# Mutations in a minibinder against a bacterial STAS domain-containing protein

Target, a bacterial STAS domain-containing protein: MSQFKFMSYERQGDGLCLRFKNLRPSELEIQDSFQEIKKIIADEKANKVALSLGPNMECMYSVFLGKIISLQRQLNDLGGKLAVCHVSPQVKSIFAACKLDDRFCFTEDFPSALLALNK

Starting minibinder: NEEENKLIELFVNLAFVLKEEGLPKEEVKDILKELVKQIKSKENLAFLRKVLIKRVKQEPDPEISKEVISILIEVIVEHIKSKQ

In silico complex, binder last:
């Protein structure tokens, strides 16, 4: 269960809910976190993922944004979907600066994300 | 200023991360085009160069660095031309 250092997760039906254990990760911790996410997705054979960015995640947003974009592409290639929840206004504005805010499914919480993932 | 410095860091670092993840050049350019519009001060070019040099030193694959440099130059040049 806690074999992963940076991510915790829970399977909820067809969905995979992911949380960061550290909400102030370094650049290397972000990279390691997303390597763990890839492993968890593979181990669970999941293609519908809800990723929580909260509460109040503070990080190097350039690395973080790039990794989230890559994760979405990976899940789309698997025929699945990414929903992102617990997104602060600051983080949402960064997505908007790249005109990416309408390319992602943003929801308030995991229940809303799981509903969005099954549509 | 500090907000533009953060945007410049995002501009450079995001380009590297997206190329490392395998995104095609044109998709990376499309994402970066919107960011460059928010970088208004020409005085920040010195800071951009500093950020770029530091990030190139961290990148183990020189072909990624070459592609990113090409992308950043194209985005900046196209942005400058669009203002004329």
């Amino acid at each position: 269960m806690s074999q992963f250092k940076f991510m915790s997760y829970e399977r909820q039906g067809d969905g995979l809910c992911l949380r960061f254990k550290n909400l102030r990760p370094s650049e290397l911790e972000i990279q390691d976190s997303f390597q763990e996410i890839k492993k968890i997705i593979a181990d669970e054979k999941a293609n519908k993922v809800a990723l929580s960015l909260g509460p109040n995640m503070e990080c190097m947003y350039s690395v973080f944004l790039g990794k989230i974009i890559s994760l979405q592409r990976q899940l789309n290639d698997l025929g699945g979907k990414l929903a992102v929840c617990h997104v602060s206004p600051q983080v949402k504005s960064i997505f908007a600066a790249c005109k990416l805010d309408d390319r992602f499914c943003f929801t308030e919480d995991f229940p809303s994300a799981l509903l969005a993932l099954n549509k | 200023n500090e907000e533009e410095n953060k945007l410049i860091e995002l501009f450079v670092n995001l380009a590297f991360v997206l190329k490392e993840e395998g995104l095609p050049k044109e998709e990376v350019k499309d994402i970066l085009k919107e960011l460059v519009k928010q970088i208004k001060s020409k005085e920040n070019l010195a800071f951009l160069r500093k950020v770029l040099i530091k990030r190139v030193k961290q990148e183990p694959d020189p072909e990624i660095s070459k592609e990113v440099i090409s992308i950043l130059i194209e985005v900046i040049v196209e942005h400058i031309k669009s203002k004329q």

All structures and binding outcomes below were computational predictions, and none was measured.

## Trial 1: E3L and L10I

The binder's first helix was changed from E to L at position 3 and L to I at position 10. E3 had no stable contact, while L10 lay against target S62. The variant ranked higher and became the working design. L3 grazed target A97 and I10 packed on C98, although binder Q38 lost its packing and hydrogen bond with A97. Added nonpolar surface beside these small target residues may have outweighed that loss.

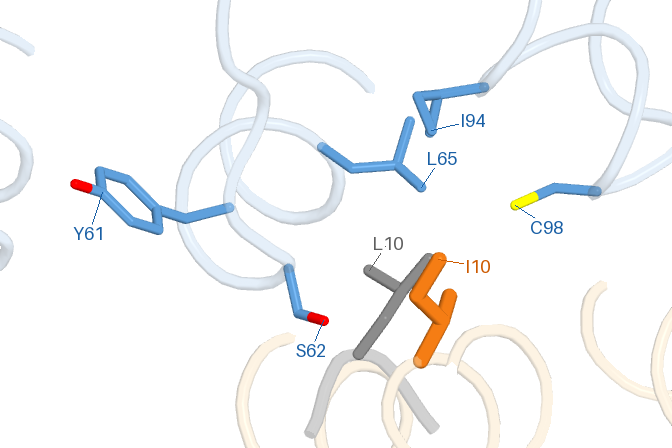
L10I near target S62, L65 and C98, with the old side chain gray, the new one orange and target residues blue. The close-ups each come from a single predicted structure, whose polar contacts are dashed; the text follows the consensus of the predictions, so the two can differ.

## Trial 2: L48A and K54E

The mutations were L to A at position 48 and K to E at position 54, both in the binder's third helix and without steady target contacts. This pair ranked higher and was carried forward. Neither new residue engaged the target, so contacts did not explain the gain.

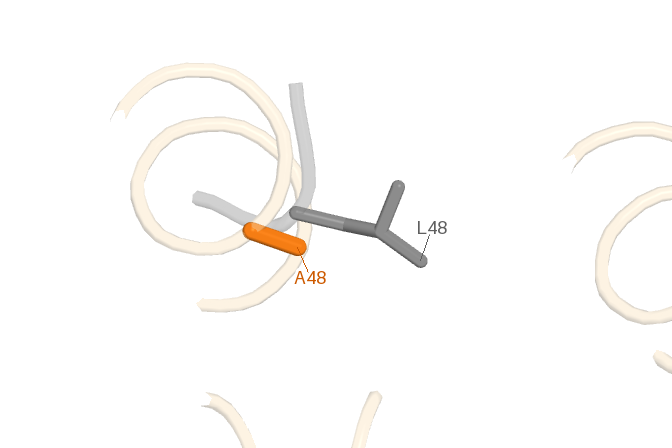
L48A, with no target residue close enough to draw.

## Trial 3: E21Q and I31L

E to Q at position 21 was paired with I to L at position 31. Binder E21 had packed on target K67 and S70, forming a salt bridge and a hydrogen bond, respectively; I31, in the second helix, touched I69. The variant ranked far lower. Q21 retained only the hydrogen bond, and L31 still met I69, but binder L18 no longer did. Losing the charge opposite K67 was a plausible cause, though it was not isolated.

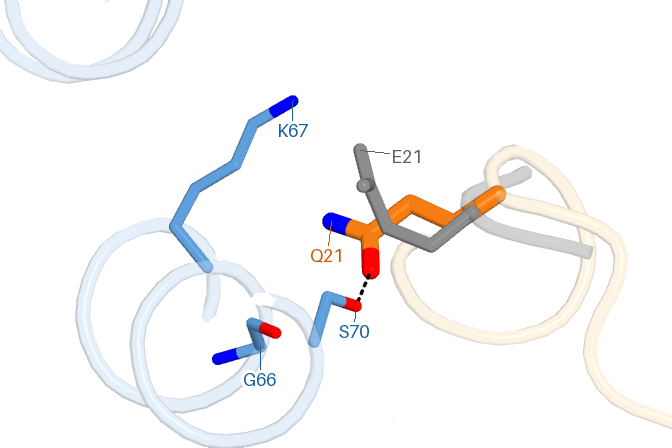
E21Q beside target G66, K67 and S70.

## Trial 4: N13H and L23H

This trial made N to H at position 13 and L to H at position 23. Binder N13 had brushed target S62, and the loop residue L23 rested on R73. The ranking fell. H13 remained peripheral, while H23 left R73 to pack on and hydrogen-bond with S70, which lost its bond to binder E21. The polar ring may have competed with E21.

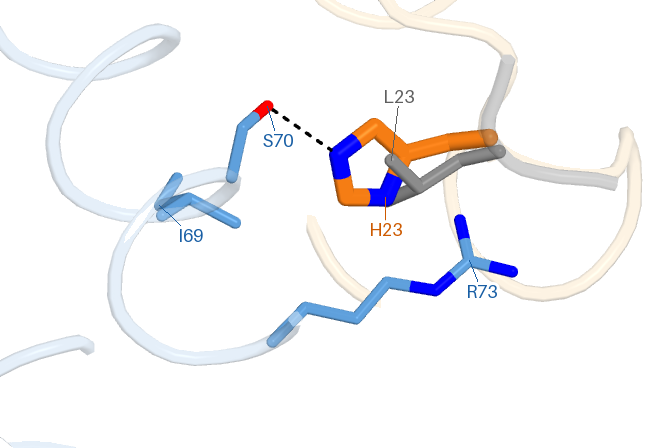
L23H near target I69, S70 and R73.

## Trial 5: L14I and L35F

The binder received L to I at position 14, which had packed on target L65 and I69, and L to F at position 35, which had packed on C98. The result ranked below the working design. I14 kept L65 but exchanged I69 for G66, and F35 reached L100 as well as C98. Both remained hydrophobic, suggesting that the branching or the rigid ring fitted less well.

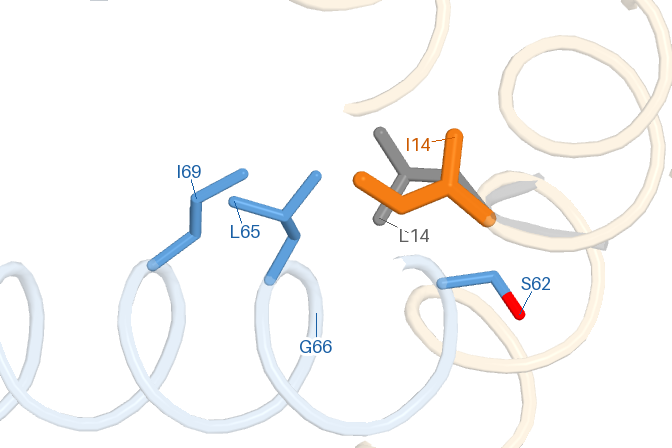
L14I among target S62, L65, G66 and I69.

## Trial 6: L14N and E21V

L to N at position 14 accompanied E to V at position 21. The original residues had contacted target L65 and I69, and K67 and S70, respectively. The pair ranked far lower, and no reliable binding pose emerged. Placing an amide against a hydrophobic patch and removing the salt bridge could each have contributed.

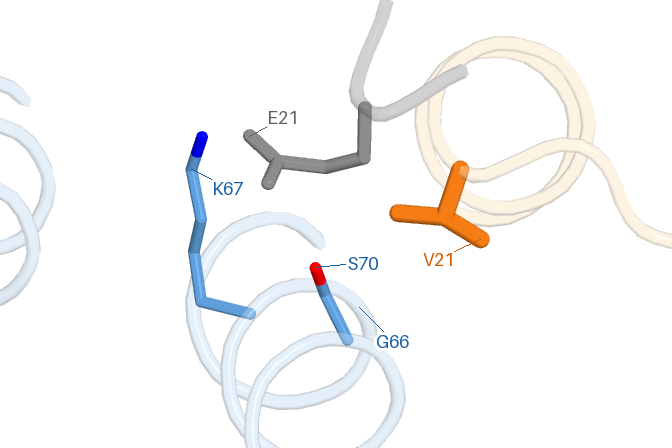
E21V with target G66, K67 and S70.

## Trial 7: E21M and L35Q

Here the mutations were E to M at position 21, the partner of target K67 and S70, and L to Q at position 35, which covered C98. This variant ranked far lower and could not be placed on the target with confidence. Both changes probably mismatched their surroundings: methionine cannot form a salt bridge, and glutamine is polar for a nonpolar site.

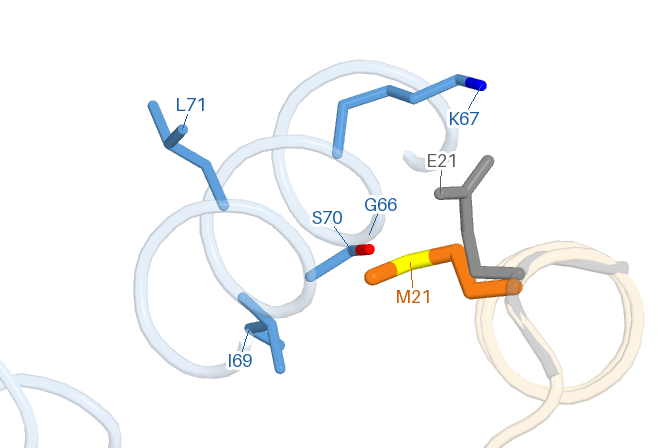
E21M laid onto the earlier design's pose, near target K67 and S70.

## Trial 8: L7V and E34D

Two binder side chains were shortened, L to V at position 7 and E to D at position 34. They had packed on target A97 and K99, respectively. The variant ranked higher and replaced the working design. V7 touched both A97 and C98, and D34 stayed on K99. Elsewhere, binder I10 regained contact with C98, D30 formed a backbone hydrogen bond with target R103, and I31 packed on R103. The smaller residues may have let both helices settle more closely.

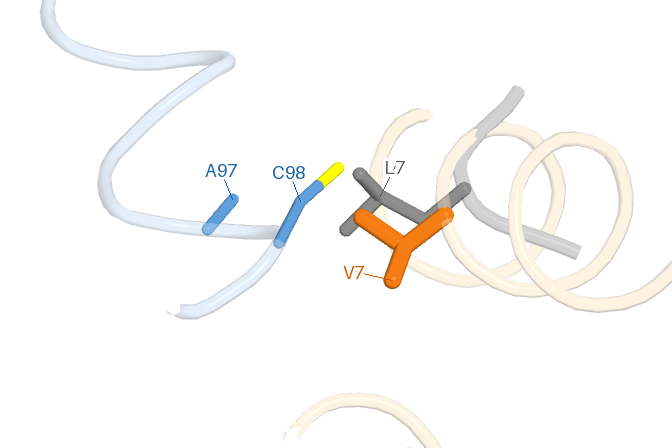
L7V beside target A97 and C98.

## Trial 9: V7F and D30Q

V to F at position 7 was combined with D to Q at position 30. Binder V7 had rested on target A97 and C98, while D30 made a salt bridge and backbone hydrogen bond with R103. The combination ranked lower. F7 kept the same partners, but Q30 had no persistent contact. Loss of the R103 pairing was the clearer explanation, although the ring's bulk may also have mattered.

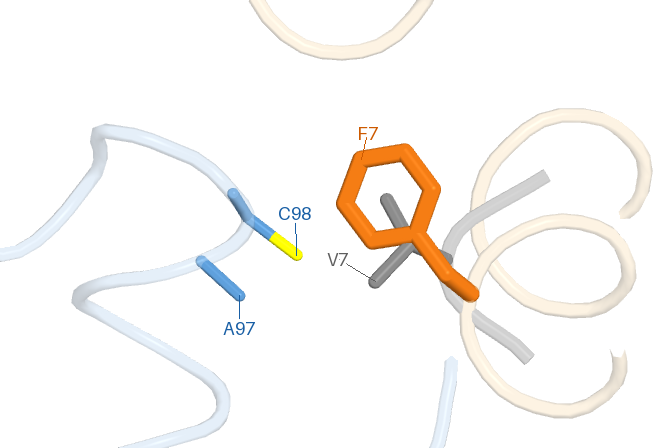
V7F beside target A97 and C98.

## Trial 10: K6R and I31L

The binder was mutated from K to R at position 6, which had packed on target I94, and I to L at position 31, which had spanned I69 and R103. A lower ranking followed. R6 only skimmed M60 and I94, and L31 retained just R103. Looser packing at either position may have been responsible.

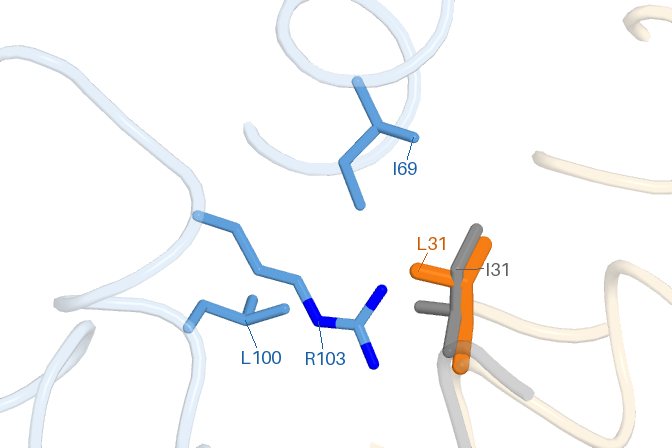
I31L near target I69, L100 and R103.

## Trial 11: P24S and Q38A

P to S at position 24, in the binder's loop, came with Q to A at position 38. P24 had lightly touched target R73, and Q38 had grazed A97 and K99. The ranking was essentially unchanged, and neither mutation was kept. Both positions lost their contacts, and binder E27 stopped packing on R73, suggesting that these interactions contributed little.

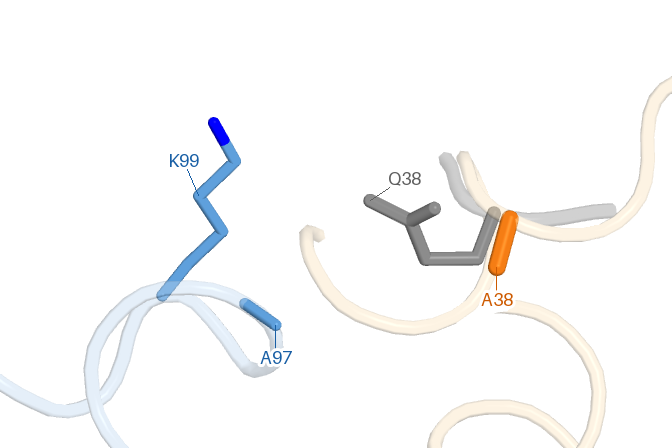
Q38A near target A97 and K99.

## Trial 12: E27K and L35F

This trial introduced E to K at position 27 and L to F at position 35. Binder E27 had packed on target R73 and formed a salt bridge with it; L35 lay on C98. The variant ranked far lower. K27 brought a positive charge close to R73, while F35 stayed on C98. Binder I10 lost target L65, and I31 lost R103. Repulsion was a likely cause, though F35 had also appeared in a lower-ranked pair.

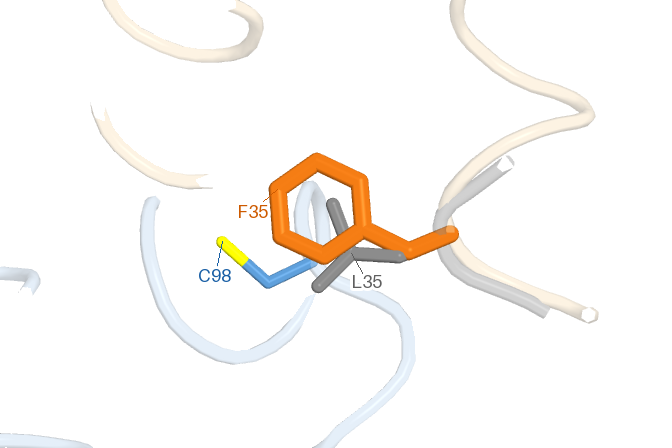
L35F against target C98.

## Trial 13: K6E and L23R

K to E at position 6 was tested with L to R at position 23, replacing the binder's contacts with target I94 and R73, respectively. The design ranked far lower, and its placement on the target was uncertain. An arginine beside R73 may have been repelled, but the charge reversal at position 6 could also have contributed.

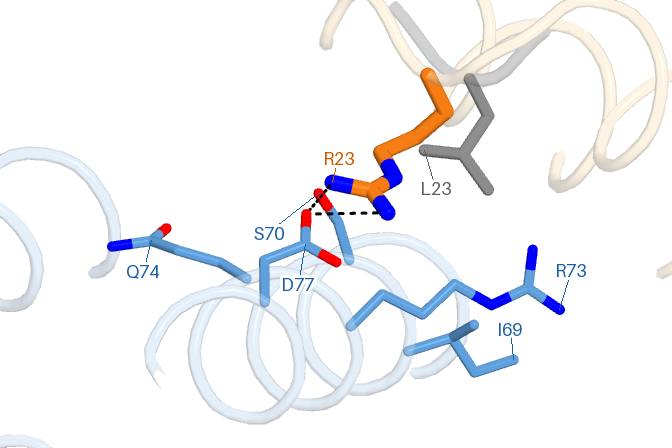
L23R near target S70, R73, Q74 and D77.

## Trial 14: E21D and L35G

The mutations were E to D at position 21 and L to G at position 35. In the working design, E21 formed salt bridges with target K38 and K67, packed on K67 and S70, and hydrogen-bonded to S70; L35 covered C98. The pair ranked lower. D21 kept the K67 contacts and hydrogen bond but lost K38 and the S70 packing. G35 scarcely reached C98 and K99, and binder I10 lost target L65. Shorter reach, lost packing or glycine's tendency to weaken helices could explain the decline.

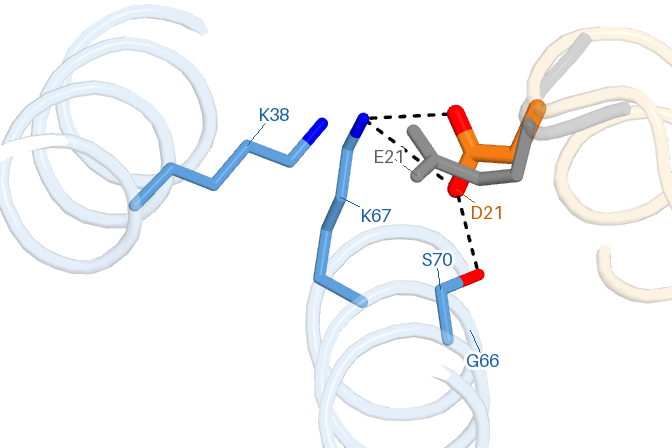
E21D with target K38, K67 and S70.

## Trial 15: L35M and N44Q

L to M at position 35 was paired with N to Q at position 44. Binder L35 had packed on target C98, whereas N44, in the third helix, had no lasting contact. The variant ranked higher and became the working design. M35 contacted both C98 and L100, and Q44 remained off the interface. Since F35 had also reached L100 in trial 5, methionine's flexibility may have mattered more than reach alone; an effect of Q44 was not excluded.

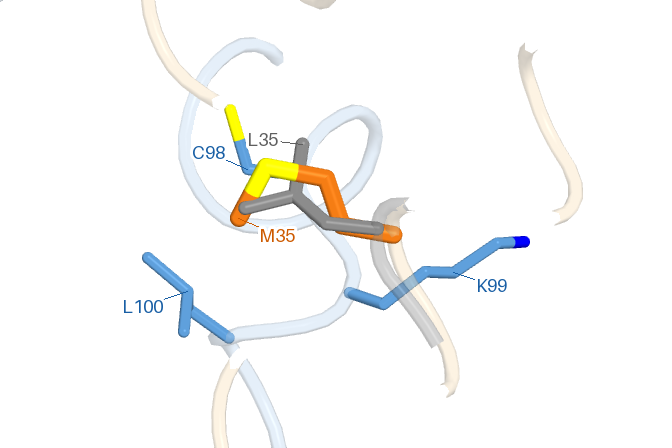
L35M near target C98, K99 and L100.

## Trial 16: K6F and V17L

The binder's first helix received K to F at position 6 and V to L at position 17. K6 now only brushed target M60, while V17 packed on V63 and G66. This combination ranked lower. F6 packed on I94, and L17 kept V63 but traded G66 for S62. The compact valine may have better suited the shallow surface at G66.

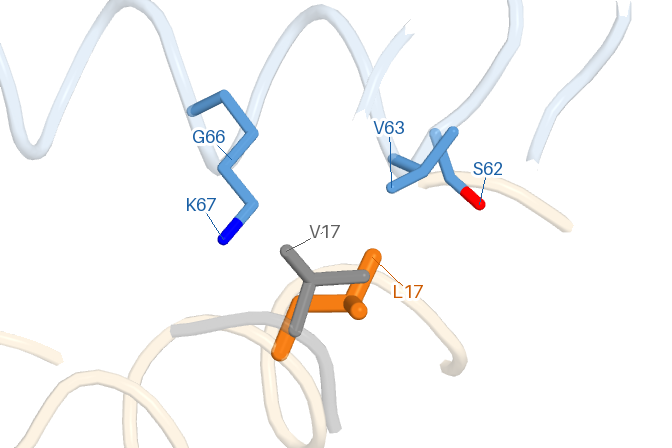
V17L among target S62, V63 and G66.

## Trial 17: N5F and K83L

N to F at position 5 and K to L at position 83 altered the binder's first and fourth helices, where neither residue steadily contacted the target. The variant ranked about level with the working design and was not adopted. The new side chains also stayed off the interface, consistent with that result.

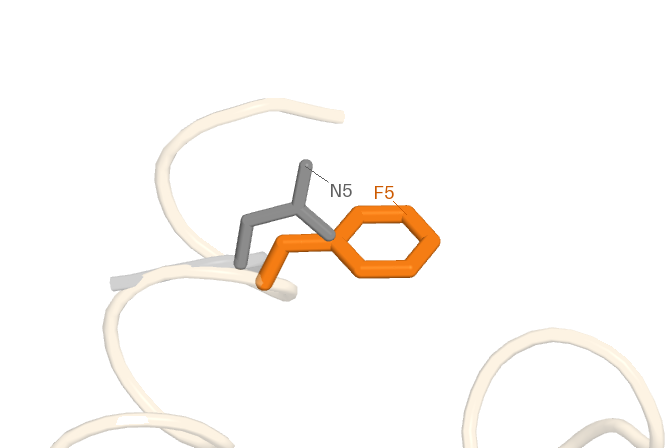
N5F, with no target residue in drawing range.

## Final design and target preferences

The best design, from trial 15, carried E3L, L7V, L10I, E34D, L35M, N44Q, L48A and K54E. It ranked far higher than the start and had a confidently predicted interface.

Final minibinder: NELENKVIEIFVNLAFVLKEEGLPKEEVKDILKDMVKQIKSKEQLAFARKVLIERVKQEPDPEISKEVISILIEVIVEHIKSKQ

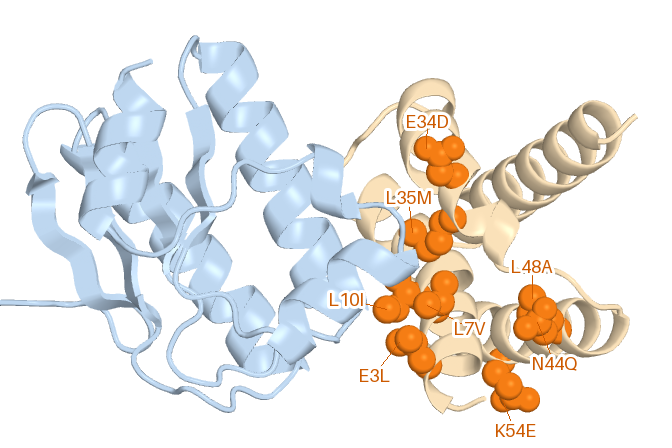
The final complex, with the target pale blue, the binder pale orange and side chains differing from the start as orange spheres.

Because mutations came in pairs, individual preferences remained inferences. The predictions favored aliphatic residues along the binder's first helix: L3 and V7 at target A97, I10 across L65 and C98, L14 on L65 and I69, compact V17 on V63 and G66, and L18 on G66 and I69. In the second helix, they favored I31 between target I69 and R103 and flexible M35 on C98 and L100.

Around this core, the predictions favored acidic binder residues facing the target's basic ones: E21 at K67 and S70, E27 at R73, D30 at R103 and D34 packed on K99. Binder L23 added nonpolar packing on R73. They disfavored designs that removed the charge at binder positions 21 or 30, put positive charge near target R73, replaced K6, enlarged V7 or V17, or placed polar residues, glycine or phenylalanine at hydrophobic core positions such as 14 and 35.